# A nanobody against a helix and sheet surface of a DUF3090 family protein

The site on this DUF3090 family protein from Actinomycetota, possibly one domain of a longer chain, poses a mixed chemical problem. A largely nonpolar helix face lies beside β-strands that offer both greasy side chains and backbone hydrogen-bonding groups, with charged residues around the rim. A binder has to cover the nonpolar surface without stranding polar groups. The structures and outcomes here are all computed, with no affinity measurements behind them.

Target sequence: MSLYRDYESADAFSAGVVGQPGARTFFLQIGDTSEVLSIKCEKQQIAALAAFIRKTLDDAPAVSASTLREPQFVEPRDAAFALGSVGLAYDRRENQIVLQFEEMAPDDEADFDASRVRVRISPTQAIEFCEHAERLVRAGRPPCAYCGMPVNRDGHACPKMN

Starting nanobody (VHH): EVQLVESGGGLVQAGESLRLSCAASGSIFLIEEMGWYRQPPGKQREGVAAIVGIDNLEYAESVKGRFAISKANAKNTVYLQMNSLRPEDTAVYYCKVEDLDGDYWGQGTQVTVSS

Modelled complex:
Amino acid sequence: MSLYRDYESADAFSAGVVGQPGARTFFLQIGDTSEVLSIKCEKQQIAALAAFIRKTLDDAPAVSASTLREPQFVEPRDAAFALGSVGLAYDRRENQIVLQFEEMAPDDEADFDASRVRVRISPTQAIEFCEHAERLVRAGRPPCAYCGMPVNRDGHACPKMN
Amino acid sequence: EVQLVESGGGLVQAGESLRLSCAASGSIFLIEEMGWYRQPPGKQREGVAAIVGIDNLEYAESVKGRFAISKANAKNTVYLQMNSLRPEDTAVYYCKVEDLDGDYWGQGTQVTVSS
């Protein structure tokens, strides 16, 4: 069932992961006090979104570090949809970042009625998201017990073990 | 890599309409701009219409009120509805998509408007 939402402001704008190592599922969460939607996504989409937002923030006024808060993430029950694409605009007049998230369409389905969520966030919320998202992405590679360097699933060439 | 495929061009008489479409093969995750350019015979390529960011529509003055750009939700497909066509609209029409990694262009589709 297709879903359409337009949040003129957000109480929730965050990313998170659920599940165990090797079987983790990533989500974006967007919403207000009455509803929080969980959008299924991939780790590389979270990383790319953070980079996209950071590029946009170069045009926004600086934000005080003392006002930043850790975004809230609640364990999702069900995904609203799987993320396909994201559009972004900066509203200079209102000093807001506008994001539009669209559902991934099946390859062969003509006339697919994709879900869509549009949200307006402040530059402060955007920075809070980016910092959290960047930590989330880094945490997916545990450090090597011997050298402290990140370890992929396939391992790494450890200088202290050779 | 993303590939763009245009369709819908052809030969029409002045005053008629055509609808061009441009479908992206592959996934475009972060879209900054989607649009249409044209190259008239013996002239430089010029912008026709664009969707900038989410829904900011821009048009060349010569087509404003006659052409309409739109996109299909989630299909990464962009359309150009061309109404009240004139002989000066004769050109090769190109689709363009801009994302974080660069620009993608289609191969072009010929539109010919006879009097």
């Amino acid at each position: 069932m297709s879903l359409y939402r337009d949040y003129e402001s957000a109480d929730a704008f965050s990313a998170g992961v659920v599940g165990q190592p090797g079987a983790r599922t990533f989500f974006l969460q967007i919403g207000d006090t009455s509803e929080v939607l969980s959008i299924k996504c991939e780790k590389q989409q979270i990383a790319a979104l953070a980079a996209f937002i950071r590029k946009t923030l170069d045009d926004a006024p600086a934000v005080s570090a003392s006002t930043l808060r850790e975004p809230q993430f609640v364990e999702p029950r069900d995904a609203a949809f799987a993320l396909g694409s994201v559009g972004l605009a900066y509203d200079r007049r209102e000093n807001q970042i506008v994001l539009q998230f669209e559902e991934m369409a099946p390859d062969d389905e003509a006339d697919f009625d994709a879900s869509r969520v549009r949200v307006r966030i402040s530059p402060t919320q955007a920075i809070e998201f980016c910092e959290h998202a960047e930590r989330l992405v880094r945490a997916g590679r545990p450090p090597c017990a011997y050298c402290g360097m990140p370890v992929n699933r396939d391992g790494h060439a450890c200088p202290k073990m050779n | 890599e993303v590939q763009l495929v245009e369709s819908g061009g052809g030969l029409v008489q002045a005053g008629e309409s055509l609808r061009l479409s441009c479908a992206a093969s592959g996934s475009i995750f972060l879209i900054e701009e989607m649009g249409w350019y044209r190259q008239p015979p013996g002239k430089q390529r010029e912008g026709v219409a664009a969707i900038v960011g989410i829904d900011n529509l821009e048009y060349a003055e010569s087509v404003k009120g006659r052409f309409a750009i739109s996109k299909a939700n989630a299909k990464n497909t962009v359309y150009l509805q061309m109404n009240s066509l004139r002989p000066e609209d004769t050109a090769v029409y190109y689709c363009k998509v801009e994302d974080l990694d660069g620009d993608y262009w289609g191969q072009g589709t010929q539109v010919t408007v006879s009097s």

Numbering runs sequentially along each chain and follows no antibody scheme. In the starting model, the binder's CDR1 lies between helix and strand, where Phe29 and Ile31 form backbone hydrogen bonds with target Val86. CDR2 covers the sheet, CDR3 reaches the helix, and the framework adds peripheral contacts. Each variant is made from the current lead, the best design so far, and compared with it.

## Leucine 100 to phenylalanine

Binder Leu100, in CDR3, rests against Phe52 and Lys55 of the target helix. When phenylalanine is introduced here, predicted binding improves, and the variant becomes the current lead.

Phe100 keeps those contacts and also reaches target Ala51. A broad, flat ring probably covers more of this helix face, suiting both the aromatic Phe52 and the aliphatic stem of Lys55.

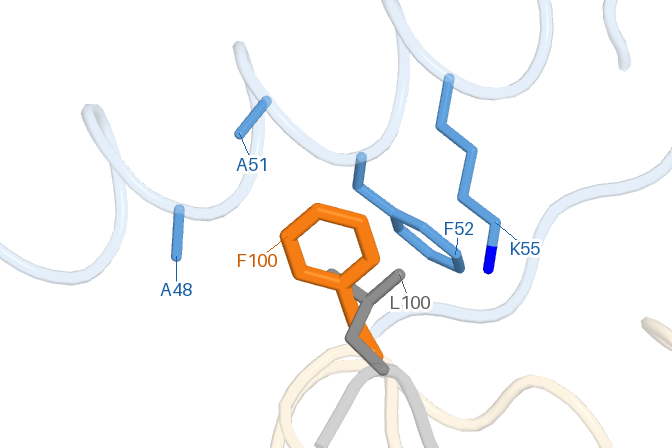
Leucine 100 to phenylalanine beside target Ala51, Phe52 and Lys55, with the old side chain in gray, the new one in orange and target residues in blue. Only one of the repeated predictions is pictured each time, with dashes for its possible hydrogen bonds; the text goes by what most predictions agree on, which may be fewer bonds.

## Phenylalanine 100 to tryptophan

The binder's Phe100 now spans target Ala51, Phe52 and Lys55. Grafting tryptophan onto the current lead at this position greatly loosens its predicted grip, so Phe100 stays.

The variant cannot be placed reliably on the target, leaving no contacts to interpret. The indole may simply exceed the room that a phenyl ring fills well.

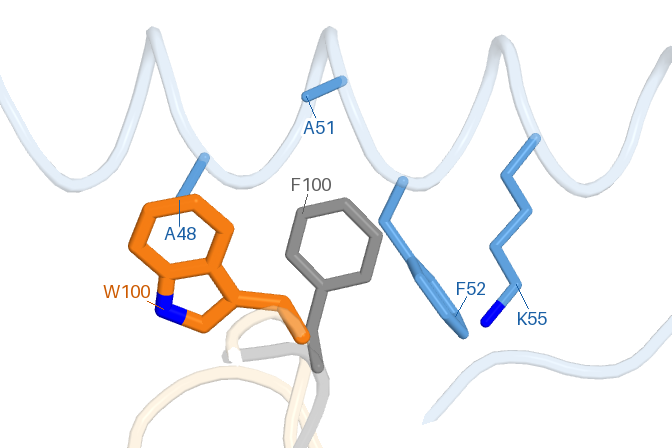
Phenylalanine 100 to tryptophan, with target Ala48, Ala51, Phe52 and Lys55.

## Leucine 30 to glutamine

Leu30 of the binder's CDR1 sits among target Ala48, Leu49 and Phe52 on the helix and Val86 on the strand. Against the target, the glutamine variant is predicted to perform far worse than the current lead, and it is set aside.

No trustworthy binding mode emerges. An amide would presumably give up its water here and find little to hydrogen-bond with among the nonpolar side chains.

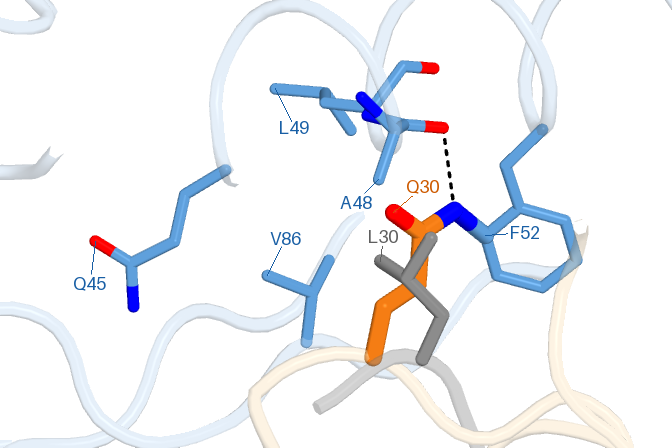
Leucine 30 to glutamine among target Ala48, Leu49, Phe52 and Val86.

## Leucine 30 to phenylalanine

The same binder leucine, bridging the target's helix and Val86, is next exchanged for an aromatic residue. The phenylalanine substitution badly hurts predicted binding, and Leu30 remains.

Again the placement is too uncertain to read. Since phenylalanine is also hydrophobic, the pocket probably selects for size and shape as well.

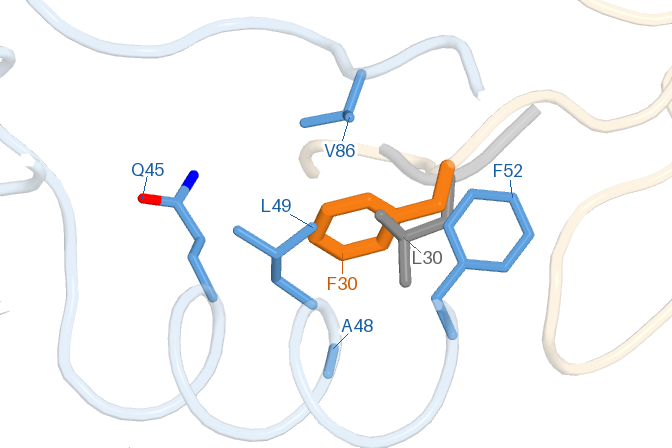
Leucine 30 to phenylalanine, with target Gln45, Ala48, Leu49, Phe52 and Val86.

## Serine 27 to glutamine

Binder Ser27, early in CDR1, makes no consistent contact with the target. With glutamine in its place, the modelled complex seems more tightly bound, and this variant becomes the current lead.

Gln27 lies against target Gly84 and hydrogen-bonds to its backbone. Glycine leaves the main chain accessible, and glutamine appears to have the reach that serine lacks. Elsewhere, binder Asn73 gains a hydrogen bond to target Asp113 while binder Phe29 loses touch with target Ser85, so the benefit may not be entirely local.

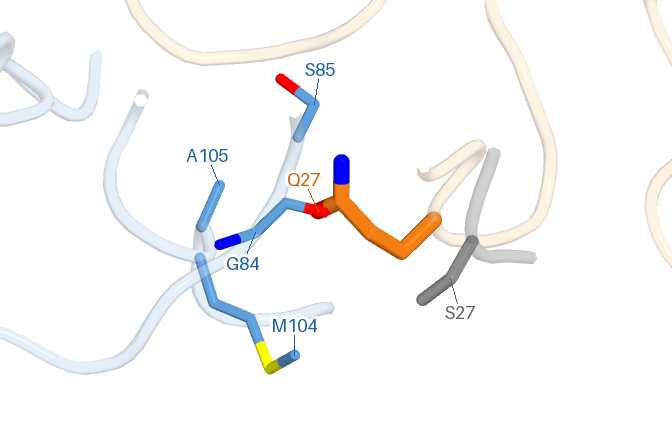
Serine 27 to glutamine near target Gly84, Ser85 and Met104.

## Isoleucine 54 to valine

Ile54 in the binder's CDR2 lies across the target sheet, touching Gly87, Leu88, Val98, Leu99 and Gln100. When valine is introduced, predicted binding is severely weakened, and the lead keeps Ile54.

Val54 picks up target Arg118 but loses Gly87 and Leu99. In CDR1, binder Phe29 regains target Ser85 while binder Leu30 loses target Leu49. Removing a single carbon seems to leave the sheet underfilled and shift how the nanobody sits.

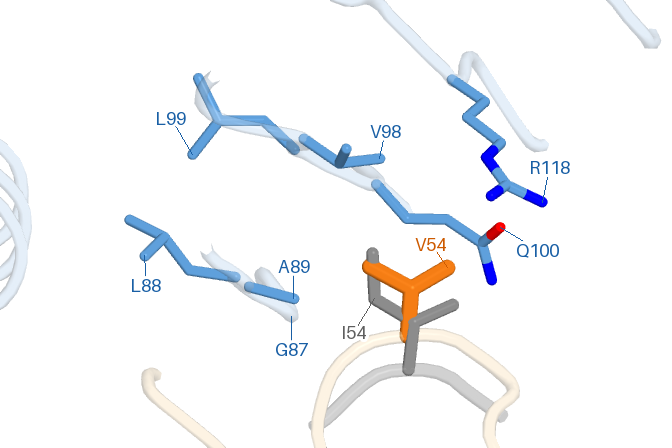
Isoleucine 54 to valine over target Gly87, Leu88, Val98, Leu99, Gln100 and Arg118.

## Leucine 30 to glutamate

Binder Leu30 still occupies the pocket formed by target Ala48, Leu49, Phe52 and Val86. Grafting glutamate onto the current lead sharply loosens its predicted hold, and the substitution is dropped.

The modelling settles on no dependable arrangement. Burying a carboxylate is costly, and the pocket lining offers no positive charge in compensation, which is the likely difficulty.

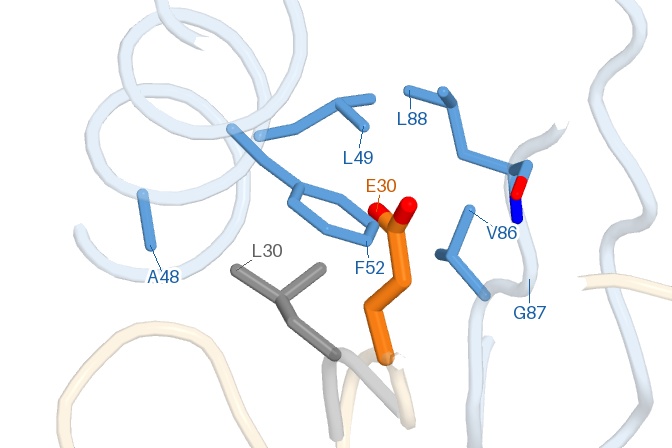
Leucine 30 to glutamate, laid onto the earlier design's pose, with target Ala48, Leu49, Phe52 and Val86.

## Aspartate 99 to glutamate

Asp99 precedes Phe100 in the binder's CDR3 and has no lasting contact with the target. The glutamate variant is predicted to perform better than the current lead and takes its place.

Glu99 does not engage the target consistently either, so the contacts do not explain the gain. An effect on loop conformation is possible but unproven.

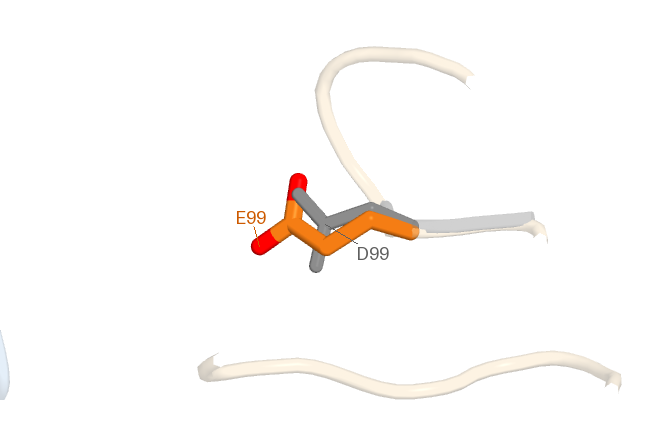
Aspartate 99 to glutamate, with no target residue close enough to be drawn.

## Glutamine 27 to leucine

Binder Gln27 touches target Gly84 and hydrogen-bonds to its backbone. The change to leucine hurts predicted binding, so Gln27 is retained.

Leu27 leaves Gly84 and meets target Met104 instead. Its side chain cannot hydrogen-bond, and the new nonpolar contact apparently does not make up the difference. Together with serine, this suggests that the position benefits from both length and a polar tip.

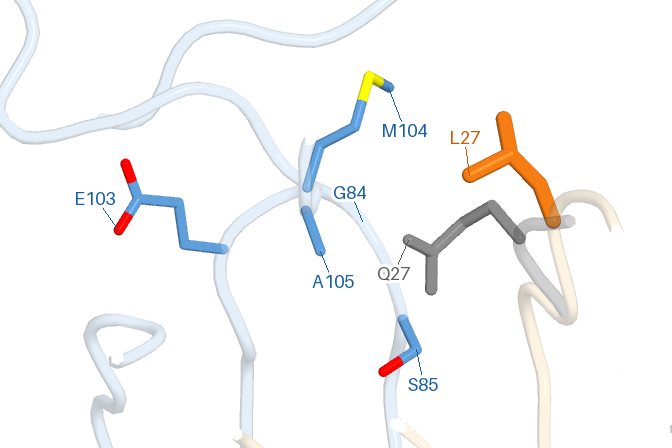
Glutamine 27 to leucine near target Gly84, Ser85 and Met104.

## Isoleucine 28 to leucine

Ile28 of the binder's CDR1 only grazes target Gly84 and Ser85. With leucine here, the modelled complex seems about as tightly bound, and the lead is unchanged.

Leu28 is equally peripheral, which probably explains the tolerance. Binder Asn73 gains a hydrogen bond to the backbone of target Ala114, while binder Gln27 loses its bond to Gly84 and binder Phe29 its contact with target Ala48. These shifts may roughly cancel.

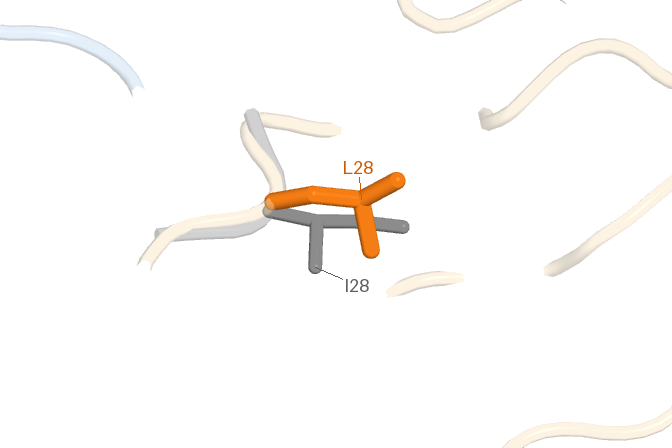
Isoleucine 28 to leucine, with no target residue near enough to appear.

## Phenylalanine 29 to serine

Binder Phe29 sets its ring against target Gln45, Ala48, Leu83 and Val86, while its backbone pairs with Val86. When serine is introduced, predicted binding is greatly weakened, and Phe29 stays.

Ser29 keeps the backbone hydrogen bond but none of the ring's packing, and binder Leu30 also loses target Leu49. Main-chain pairing alone seems insufficient: the ring probably buries nonpolar surface and helps seat its neighbor.

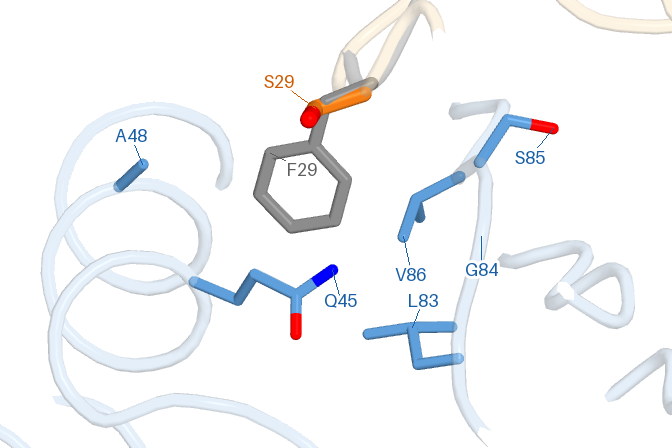
Phenylalanine 29 to serine, with target Gln45, Ala48, Leu83 and Val86.

## Leucine 30 to phenylalanine, alongside Gln27 and Glu99

Phenylalanine is tried again at binder position 30, now in a lead that carries Gln27 and Glu99. The leucine it replaces touches target Ala48, Leu49, Phe52 and Val86. Grafting in the ring greatly loosens the predicted grip, and the lead keeps Leu30.

This time the contacts can be read. Phe30 keeps leucine's partners and adds target Gln45, but binder Phe29 moves from target Ala48 and Leu83 toward Gly84 and Met104, and binder Gln27 loses its hydrogen bond to Gly84. The larger side chain appears to fit only by displacing the surrounding loop.

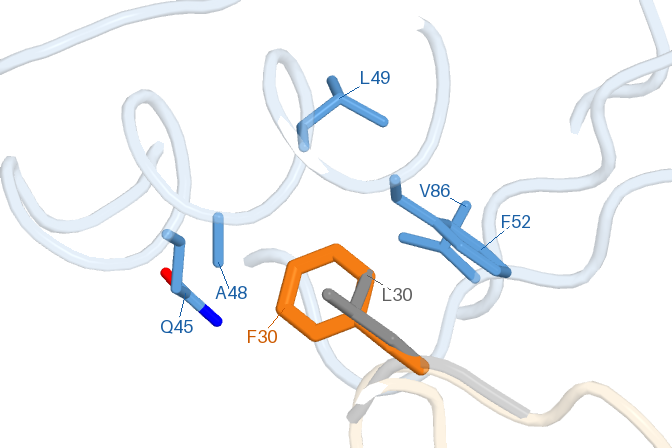
Leucine 30 to phenylalanine in the updated lead, among target Gln45, Ala48, Leu49, Phe52 and Val86.

## Glutamate 32 to glycine

Glu32 of the binder's CDR1 leans on target Phe52 and forms a salt bridge with target Lys55. The glycine variant is predicted to perform far worse than the current lead and is not kept.

Gly32 only brushes Phe52, and binder Glu98 takes over the pairing with Lys55. Binder Gln27 leaves target Gly84. In the framework, Lys71 loses its salt bridge to target Glu102, Asn73 hydrogen-bonds to that residue instead, and Lys75 touches target Ala110. A substitute charge pair is apparently not enough, though lost packing and glycine's flexibility cannot be separated as causes.

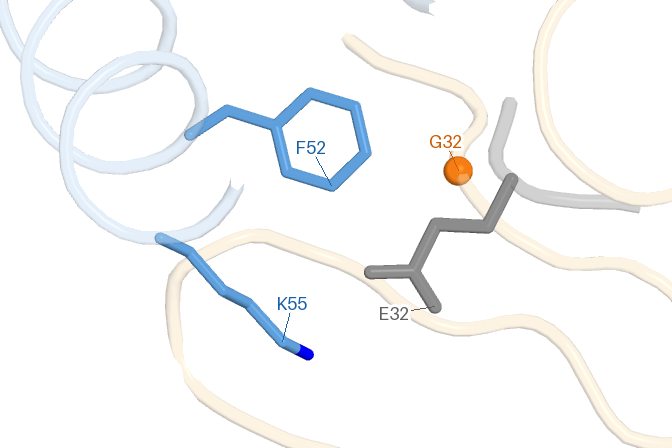
Glutamate 32 to glycine beside target Phe52 and Lys55.

## Leucine 30 to methionine

Here the binder's Leu30, enclosed by target Ala48, Leu49, Phe52 and Val86, gives way to an unbranched nonpolar side chain. The methionine substitution severely hurts predicted binding, so the leucine remains.

Met30 touches the same residues. Binder Phe29 even adds target Gly84 and Ser85, and binder Asn73 bonds to the backbone of target Ala114. The contacts do not account for the loss, although a flexible chain may fill the pocket less snugly.

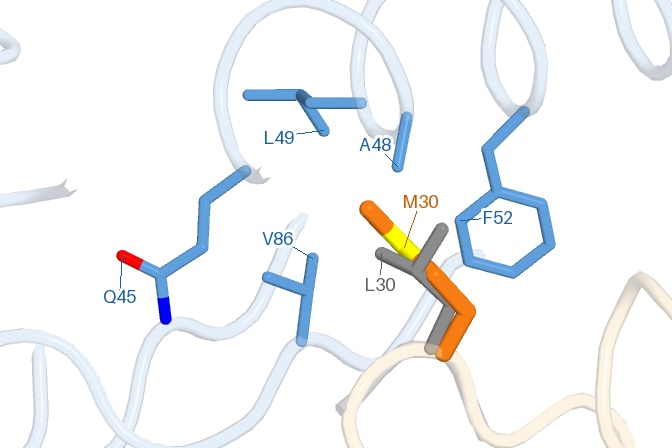
Leucine 30 to methionine among target Ala48, Leu49, Phe52 and Val86.

## Glycine 53 to leucine

Gly53 in the binder's CDR2 makes only glancing contact with target Leu88. With leucine here, the modelled complex seems much more loosely bound, and Gly53 is retained.

Leu53 reaches target Ala89, but binder Ile54 loses target Leu99 and binder Leu30 loses target Leu49. The added bulk may prop the nanobody away from the surface, or the loop may need glycine's backbone freedom.

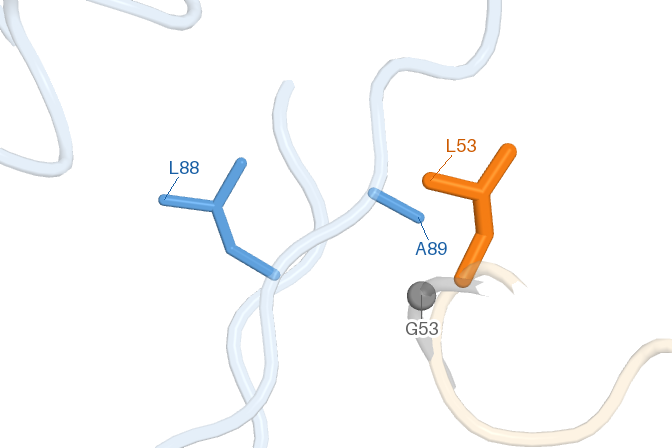
Glycine 53 to leucine beside target Leu88 and Ala89.

## Isoleucine 54 to leucine

Binder Ile54 covers target Gly87, Leu88, Val98, Leu99 and Gln100. When its isomer leucine is introduced, predicted binding is essentially unchanged, and the lead keeps Ile54.

Leu54 trades target Leu99 for Ala89 and holds the rest, while binder Lys75 gains contact with target Ala105. Set beside valine, this suggests that the sheet needs enough aliphatic volume but is forgiving about branching.

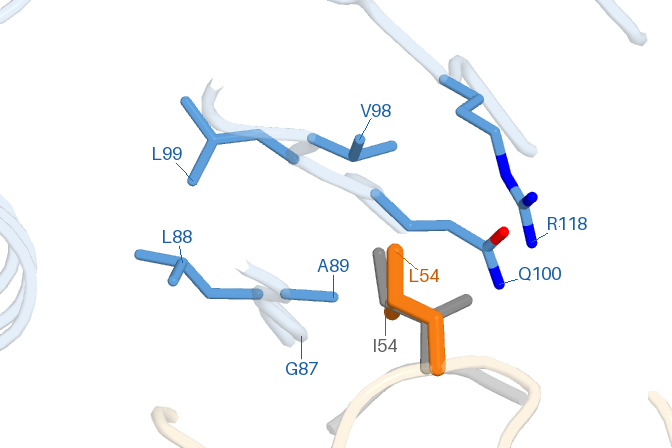
Isoleucine 54 to leucine over target Gly87, Leu88, Ala89, Val98, Leu99 and Gln100.

## Leucine 30 to isoleucine

The reverse exchange is made at binder Leu30, which contacts target Ala48, Leu49, Phe52 and Val86. Grafting isoleucine onto the current lead drastically loosens its predicted grip, and Leu30 stays.

Ile30 holds Ala48 and Phe52 but loses Leu49 and Val86. New contacts, from binder Phe29 to target Ser85 and from binder Asn73 to target Ala114, do not compensate. Branching next to the backbone probably puts the same volume in the wrong place, consistent with a pocket that demands both nonpolar character and leucine's shape.

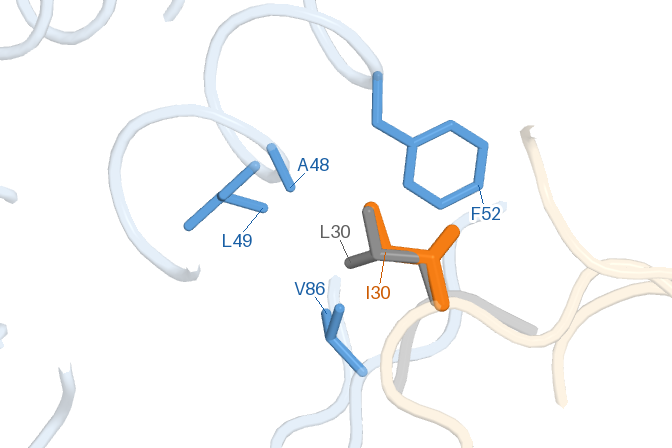
Leucine 30 to isoleucine among target Ala48, Leu49, Phe52 and Val86.

## The resulting design

The best design overall carries leucine 100 to phenylalanine, serine 27 to glutamine and aspartate 99 to glutamate. It is predicted to bind far better than the starting nanobody, with a confidently modelled interface.

Final sequence: EVQLVESGGGLVQAGESLRLSCAASGQIFLIEEMGWYRQPPGKQREGVAAIVGIDNLEYAESVKGRFAISKANAKNTVYLQMNSLRPEDTAVYYCKVEEFDGDYWGQGTQVTVSS

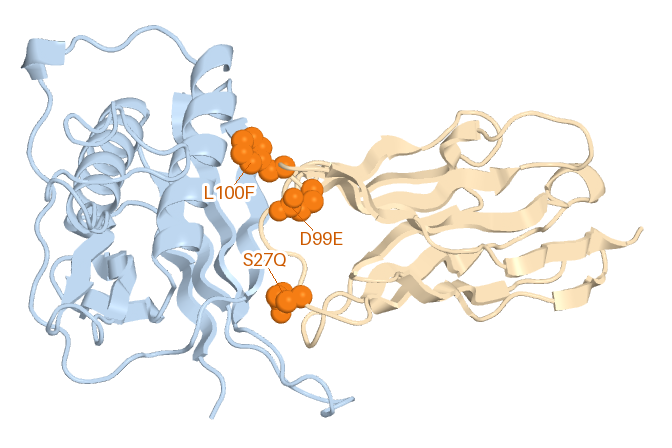
The whole final complex, with the target in pale blue, the binder in pale orange and the side chains that differ from the start as orange spheres.

## What this target wants from a binder

The predictions favor a CDR1 that pairs its backbone with target Val86 and fills the adjoining nonpolar surface precisely. Binder position 29 is well served by phenylalanine against target Gln45, Ala48 and Leu83. Position 30 wants leucine in the pocket of target Ala48, Leu49, Phe52 and Val86, where every polar, charged or hydrophobic alternative tried fares far worse.

On the target helix, the models favor phenylalanine at binder position 100 and glutamate at 32, both meeting Phe52 and Lys55. On the sheet they favor isoleucine or leucine at binder position 54, with glycine before it. At the edge, glutamine at binder position 27 suits the backbone of target Gly84, position 28 accepts either isoleucine or leucine, and glutamate is preferred at 99 for reasons that remain unclear. Salt bridges from binder Asp55 to target Arg118 and from binder Lys71 to target Glu102 persist, though neither is tested directly.

The predictions argue against shrinking binder residues 29, 32 or 54, and against extra bulk at 30, 53 or 100. A new contact is a poor bargain in these models when it unseats the residues that already fit.